Minibinder mutations against a DUF6911 family protein

The target is a DUF6911 family protein from Ralstonia pseudosolanacearum.

Target sequence: MKVTFGGYVIGSNEARNKLPLVINPSSEEISKRVFAVSGGVGVLAMRPDPAPEFGPLELTLYAEGGRFLLLLTEISEDGECNVRTLTNEDAASDFVSILGEMYPAKAVTSNSILVCSVFVEFSKVGDVSSGLMN

Starting binder: LPNFRQLVLLRVRFPDGRQRRVLAKRDPDSPSGHRFFVTVDPKGLSADDVREIADAARRALFSD

Predicted starting complex, target first:
């Protein structure tokens, strides 16, 4: 299976610095990019290529201030588009701001190792365990 | 604080000028409270079109 891995980081001048598209990234390349956005602000996106007729279409990370929102966009055979998130049951029932929008804290993590493992799984399988993202 | 919408009918405008009316709805049983669904007819839509729809629905459901 082929995946593309791209995104951008936001620099101190508010400019979006596009990351080169990587095809079938190694776990090292995934880790480097998650680290690059973990200390600041950025977006990473991994996509199967070609896009499947059904199932996951994109795993997207929104990162700000050491906080990570992961979204898995998928299309079902019955024509529903589903967007799954991480489930952080231990988080408070409050909200956090990421890139100008508010999200439940239970959908957000500060665990960069977990984020890397989710991207690695997606790069190999084209999906993420429903125990992790639902 | 944020009072997230549960159900939104929105018109998605694609970069090429096409439009689709979609119904977006939060999953009330989601453990995170953030999972959502969008009812689409995927015929005539590319993967990029579906991604645009998902992004528009996210902004509409979770705007404060």
């Amino acid at each position: 299976m082929k995946v593309t891995f791209g995104g951008y980081v936001i620099g101190s001048n508010e400019a979006r610095n596009k990351l080169p598209l990587v095809i079938n990234p190694s776990s090292e390349e995934i880790s480097k990019r998650v680290f690059a956005v973990s200390g600041g602000v950025g977006v990473l996106a991994m996509r199967p290529d070609p896009a499947p007729e059904f199932g996951p279409l994109e795993l997207t990370l929104y990162a700000e201030g050491g906080r990570f929102l992961l979204l898995l966009t998928e299309i079902s055979e019955d024509g529903e588009c589903n967007v799954r998130t991480l489930t952080n049951e231990d988080a408070a029932s409050d909200f956090v701001s990421i890139l100008g929008e508010m999200y439940p804290a239970k959908a957000v993590t500060s665990n960069s190792i977990l984020v890397c493992s989710v991207f690695v799984e997606f790069s190999k399988v084209g999906d993420v365990s429903s125990g992790l993202m639902n | 604080l944020p009072n997230f919408r549960q159900l939104v009918l929105l018109r998605v405008r694609f970069p090429d000028g096409r439009q689709r009316r979609v119904l977006a709805k939060r999953d009330p049983d989601s453990p995170s409270g953030h999972r959502f669904f969008v009812t689409v007819d995927p015929k005539g839509l590319s993967a990029d079109d579906v991604r645009e729809i998902a992004d528009a629905a996210r902004r509409a459901l979770f705007s404060d």

All structures and outcomes here are computed rather than measured, with each effect judged by comparing predicted interfaces.

The first mutant is F37T + D64N. Binder F37, on strand 3, rests against target N82, while D64 at the binder's C-terminus has no steady partner. The pair gives a predicted gain and becomes the working design. T37 still meets target N82 and N64 reaches target M102, though binder H34 leaves target T85. Removing a negative charge may help the tail settle, but either mutation could be responsible.

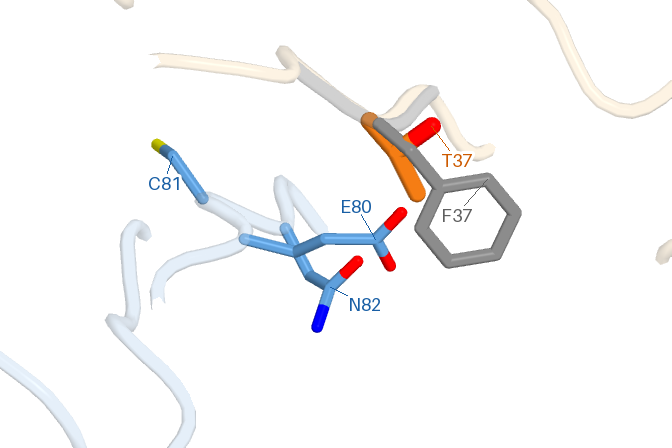
F37T beside target E80, C81 and N82, with the old side chain gray, the new one orange and target residues blue. Only one of the repeated predictions is pictured each time, with dashes for its possible hydrogen bonds; some don't hold up in repeat predictions, and the text doesn't count them.

Next is V40F + F62W. Binder loop residue V40 only grazes target G79, and F62 on the helix lies against target Y103. The result is a predicted gain, so both are carried forward. F40 and its neighbor V38 now touch target C81, and W62 spans target Y103 and P104. The larger rings probably bury more surface, outweighing the loss of binder T37's contact with target N82 and binder R51's salt bridge to target E58.

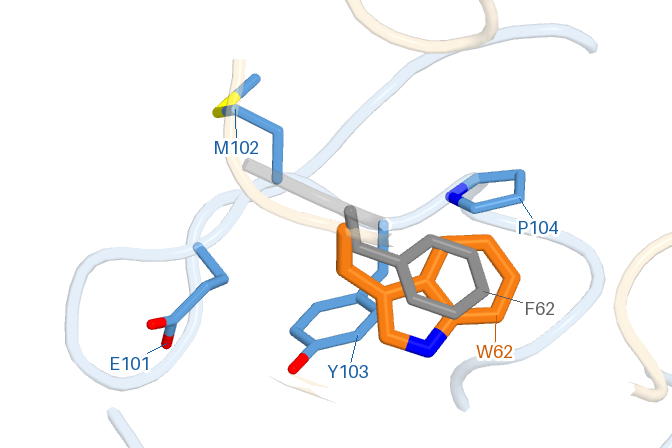
F62W with target E101, M102, Y103 and P104.

R51Q changes a binder helix residue that touches target E58 and the like-charged R47, and hydrogen bonds to the target's L57 backbone. It comes out as a predicted loss and is dropped. Q51 keeps target E58 and hydrogen bonds to target T73, but gives up R47 and L57. Relieving the charge repulsion apparently does not pay for that trade.

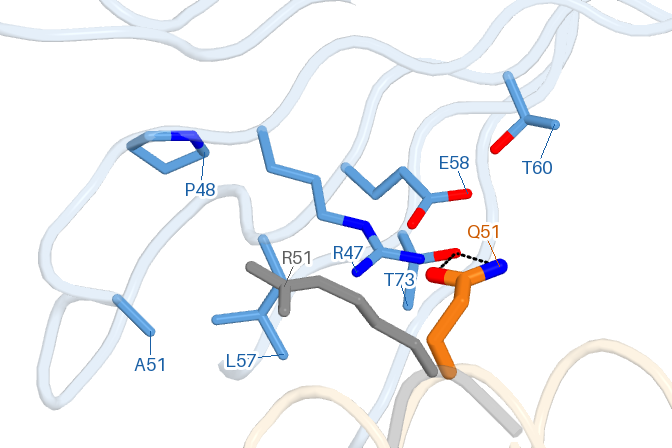
R51Q among target R47, L57, E58 and T73.

In W62F + S63G, the binder's tryptophan starts out against target Y103 and P104, and the loop serine brushes target E101. A predicted loss leaves the working design as it was. F62 only skims target M102 and Y103, G63 has no steady contact, and binder R58 loses its hydrogen bond to target Y62 and its contact with L71. The smaller ring may anchor the helix less well, though glycine could also loosen its end.

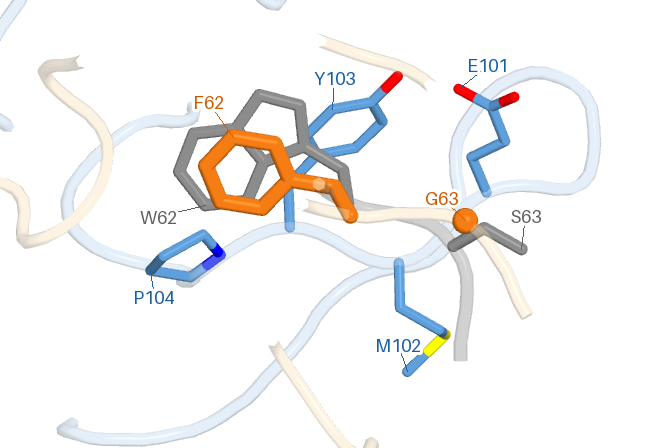
W62F + S63G beside target E101 through P104.

P2T + R58Y alters binder P2, a loop residue lying on target F95 and M102, and helix residue R58, which hydrogen bonds to target Y62 and Y103 and touches L71. The predicted loss is large, and neither mutation is kept. The binder can no longer be placed reliably, so there are no new contacts to read. A rigid tyrosine may be unable to mimic arginine's long, flexible reach, but P2T could contribute too.

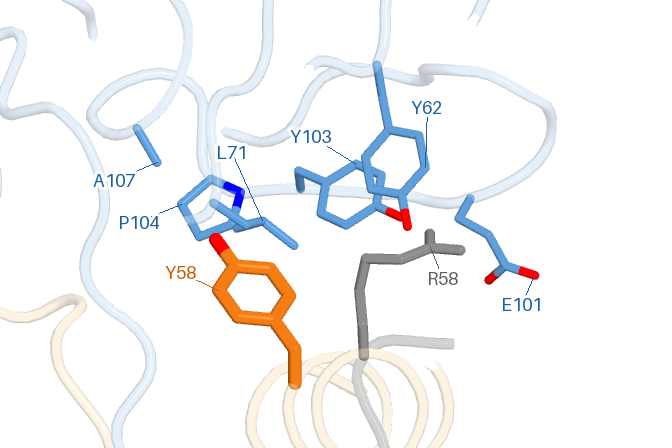
R58Y with target Y62, L71, E101 and Y103.

H34A trims a binder loop residue that sits against target P104 and A107. This brings a large predicted gain and joins the working design. A34 retains only target P104, and nothing new forms, so the contacts alone do not explain the result. Perhaps histidine is crowded here, or its polar ring is costly to bury.

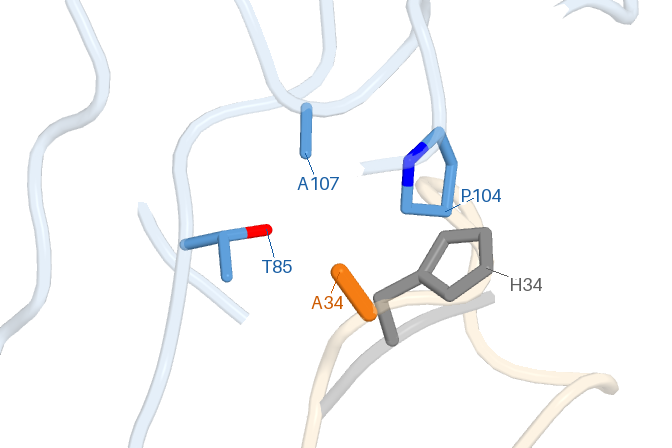
H34A near target T85, P104 and A107.

F4Y + R59K involves binder loop residue F4, which touches target F95 and M102, and helix residue R59, which just reaches target E101. The prediction is essentially unchanged, and the working design stands. Y4 keeps target F95 alone, while K59 is as marginal as the arginine. Both positions seem to be peripheral.

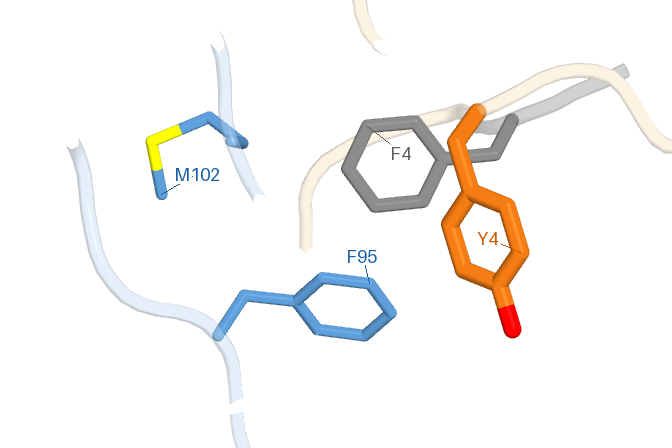
F4Y next to target F95 and M102.

R35E reverses a charge in the binder loop before strand 3. R35 lies near the positive target R84, touches target N134 and hydrogen bonds to its backbone. A large predicted loss rules the mutant out, and no dependable binding arrangement remains. Although glutamate would complement R84, the N134 interaction may matter more. N134 ends the target chain shown, so its terminal carboxylate could favor arginine and repel an acid.

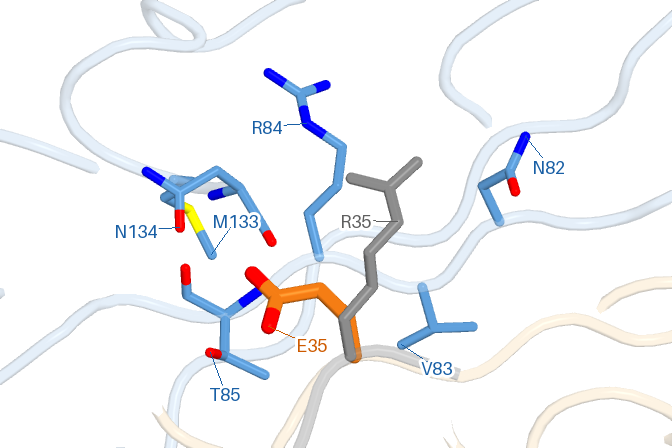
R35E laid onto the working design's pose, near target R84, T85 and N134.

With P31N + T37K, the binder residues replaced are a loop proline touching target T87 and N134 and a strand threonine touching target E80. The predicted effect is neutral, so neither is adopted. N31 keeps T87 and hydrogen bonds to N134, and K37 forms a salt bridge with E80. Such polar pairs may only repay the cost of displacing water.

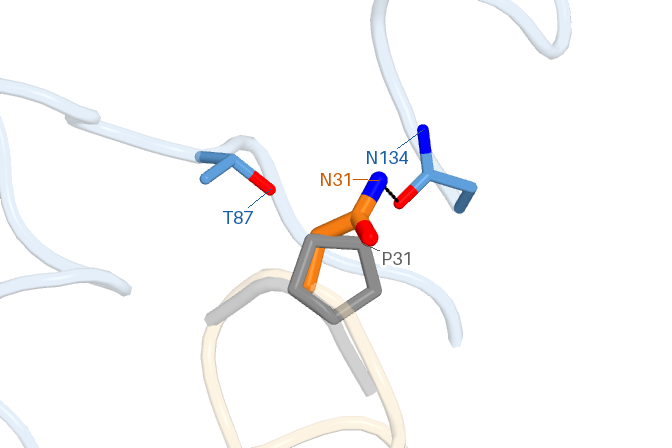
P31N with target T87 and N134.

S32D replaces a binder loop serine that hydrogen bonds to target T85 and nestles against A107. It is a predicted loss, and serine stays. D32 touches target K106 instead, while binder P31 loses target T87 and N134 and binder A34 loses target P104. The larger, charged side chain probably unseats this stretch of loop.

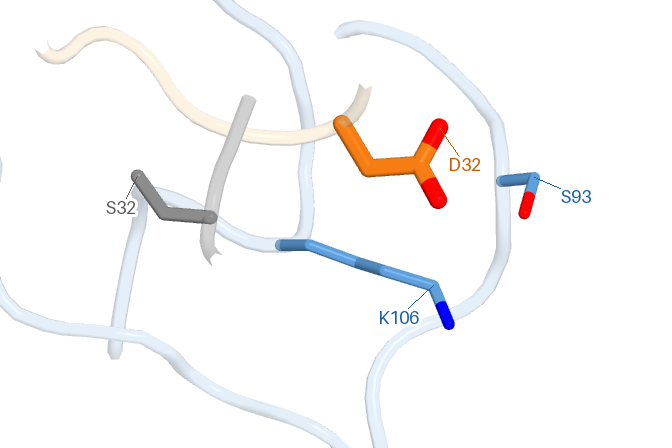
S32D near target S93 and K106, with the old binder laid onto the new pose.

F40S + W62F shrinks two binder aromatics. F40 covers target C81, while W62 now touches target E101, Y103 and P104 and shares a backbone hydrogen bond with M102. The mutant is set aside with a large predicted loss, and its placement is too uncertain to assign contacts. Reducing nonpolar surface at two separate sites is a plausible cause, though their shares cannot be separated.

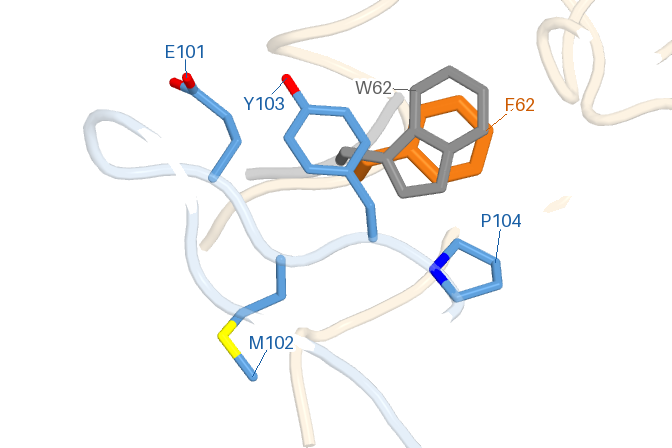
W62F laid onto the working design's pose, beside target E101 through P104.

F4P removes the binder ring that lies against target F95 and M102. Little changes in the prediction, and F4 is retained. P4 still touches F95 but not M102, which suggests that an aromatic side chain is unnecessary here.

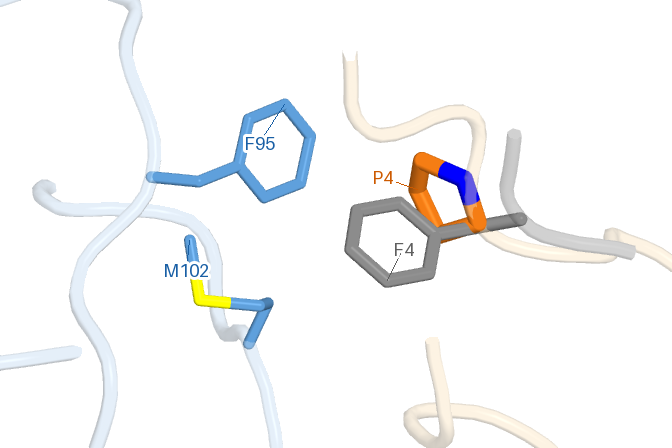
F4P beside target F95 and M102.

F40L + R58M changes the binder's ring on target C81 and the arginine that hydrogen bonds to target Y62 and Y103, touches L71 and now forms a salt bridge with E101. There is a large predicted loss, so the working design holds. L40 still meets C81, but the binder shifts, M58 lands on target L69 and T85, and binder F4 leaves target F95 and M102. Methionine's inability to make arginine's polar bonds is a likely cause, although F40L may add to it.

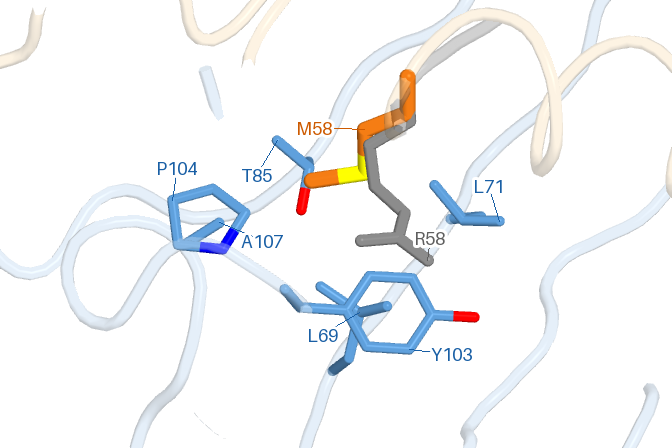
R58M near target L69, L71, T85 and Y103, with the old binder laid onto the new pose.

R35L + R58E replaces both the binder arginine on target N134 and the one among target Y62, L71, E101 and Y103. The outcome is a large predicted loss, and the pair is discarded. No reliable complex emerges. Leucine cannot donate a side-chain hydrogen bond, and glutamate would be expected to repel target E101, so either could be at fault.

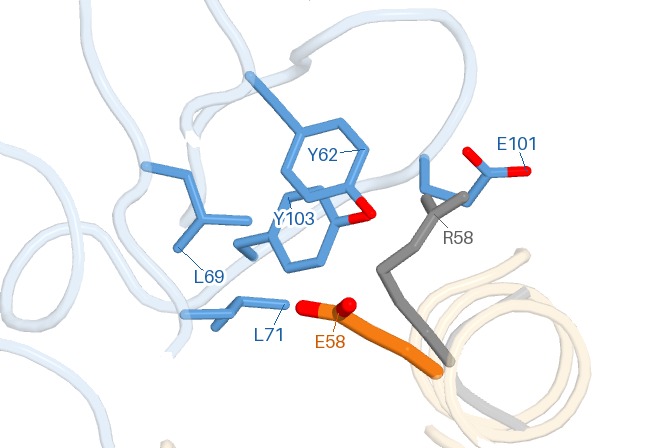
R58E laid onto the working design's pose, among target Y62, L71, E101 and Y103.

In F4L + R51V, binder F4 begins on target F95 and M102, and R51 on target R47, E58 and the L57 backbone. The mutant is predicted to be about level with the working design and is not taken up. L4 keeps F95, V51 keeps E58, and binder A47 gains a contact with target L57. Arginine therefore looks dispensable at 51. Nonpolar packing may compensate in a way it did not with glutamine, though the two were tried in different backgrounds.

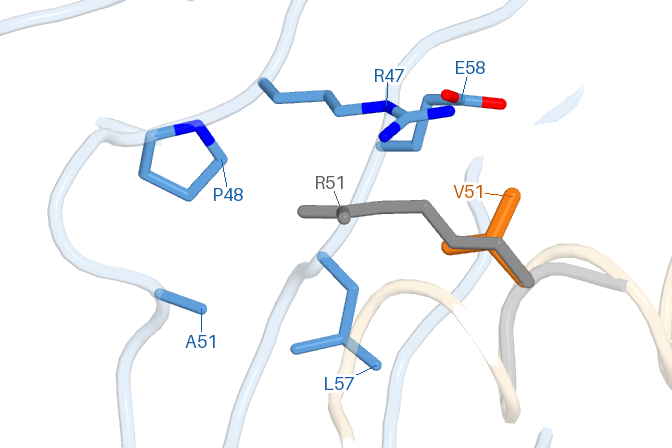
R51V with target R47, L57 and E58.

R59K alone swaps the binder helix arginine that grazes target E101. No appreciable predicted change follows, and R59 stays. Lysine makes the same glancing contact, and binder S32 picks up target T87. Keeping the charge at such a loose contact probably alters little.

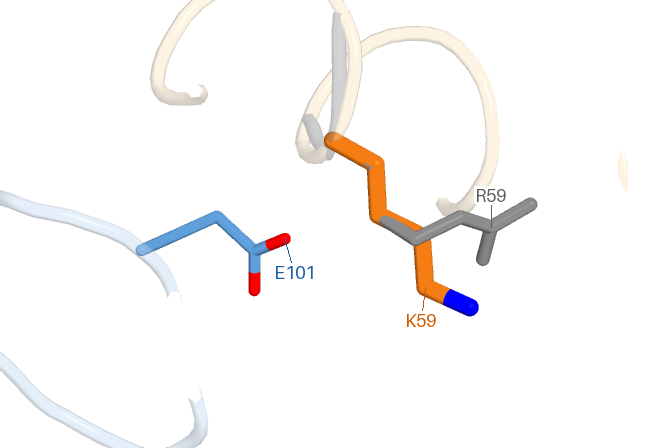
R59K next to target E101.

R59H puts a shorter, mostly neutral side chain in place of that same lightly engaged arginine near target E101. The prediction stays flat, so it is not carried forward. H59 touches E101 and hydrogen bonds to it, but binder W62 loses its E101 contact and binder D55 its hydrogen bond to target Y62. These changes may cancel out.

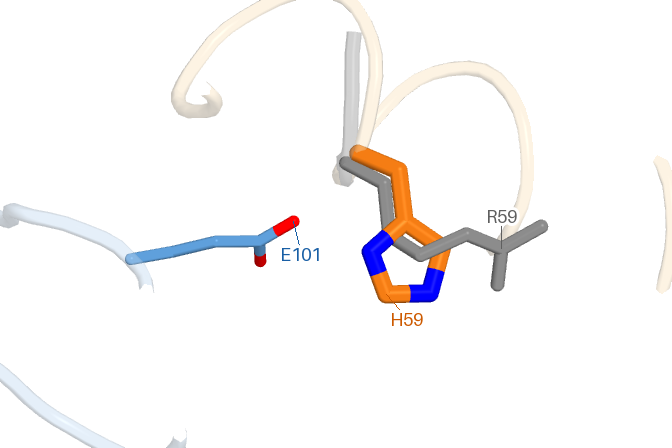
R59H next to target E101.

The best design overall carries H34A + F37T + V40F + F62W + D64N, a large predicted gain over the start with a confidently modelled interface.

Final binder: LPNFRQLVLLRVRFPDGRQRRVLAKRDPDSPSGARFTVTFDPKGLSADDVREIADAARRALWSN

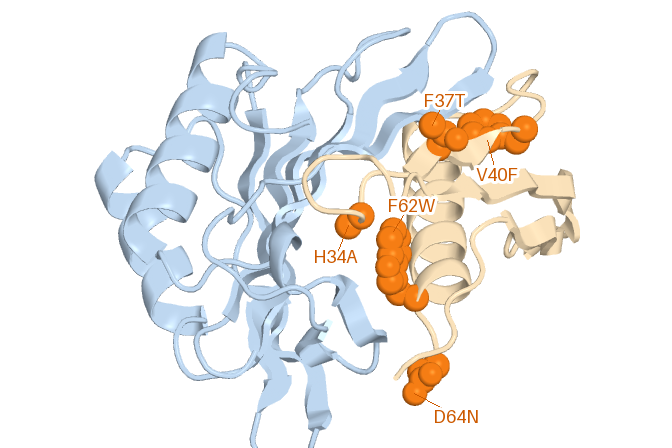
The whole final complex, with the target pale blue, the binder pale orange and side chains that differ from the start as orange spheres.

The predictions favor a binder whose F36 and V38 pair backbone to backbone with target V83 and C81. In the preceding binder loop they favor serine at 32 for target T85, a small alanine at 34 against target P104, and arginine at 35 for target N134, each supported by a single mutation. They also favor phenylalanine at binder 40 on target C81, arginine at 58 among target Y62, E101 and Y103, and tryptophan at 62 over target Y103 and P104, although that evidence comes from paired mutations.

Binder positions 4 and 59 tolerate every replacement tried, and extra polar bonds from 31 and 37 bring no predicted benefit together. The things to avoid in the binder, by these predictions, are acids at 32 or 35, histidine at 34, glutamine at 51, and combinations that remove R58 or shrink the rings at 40 and 62.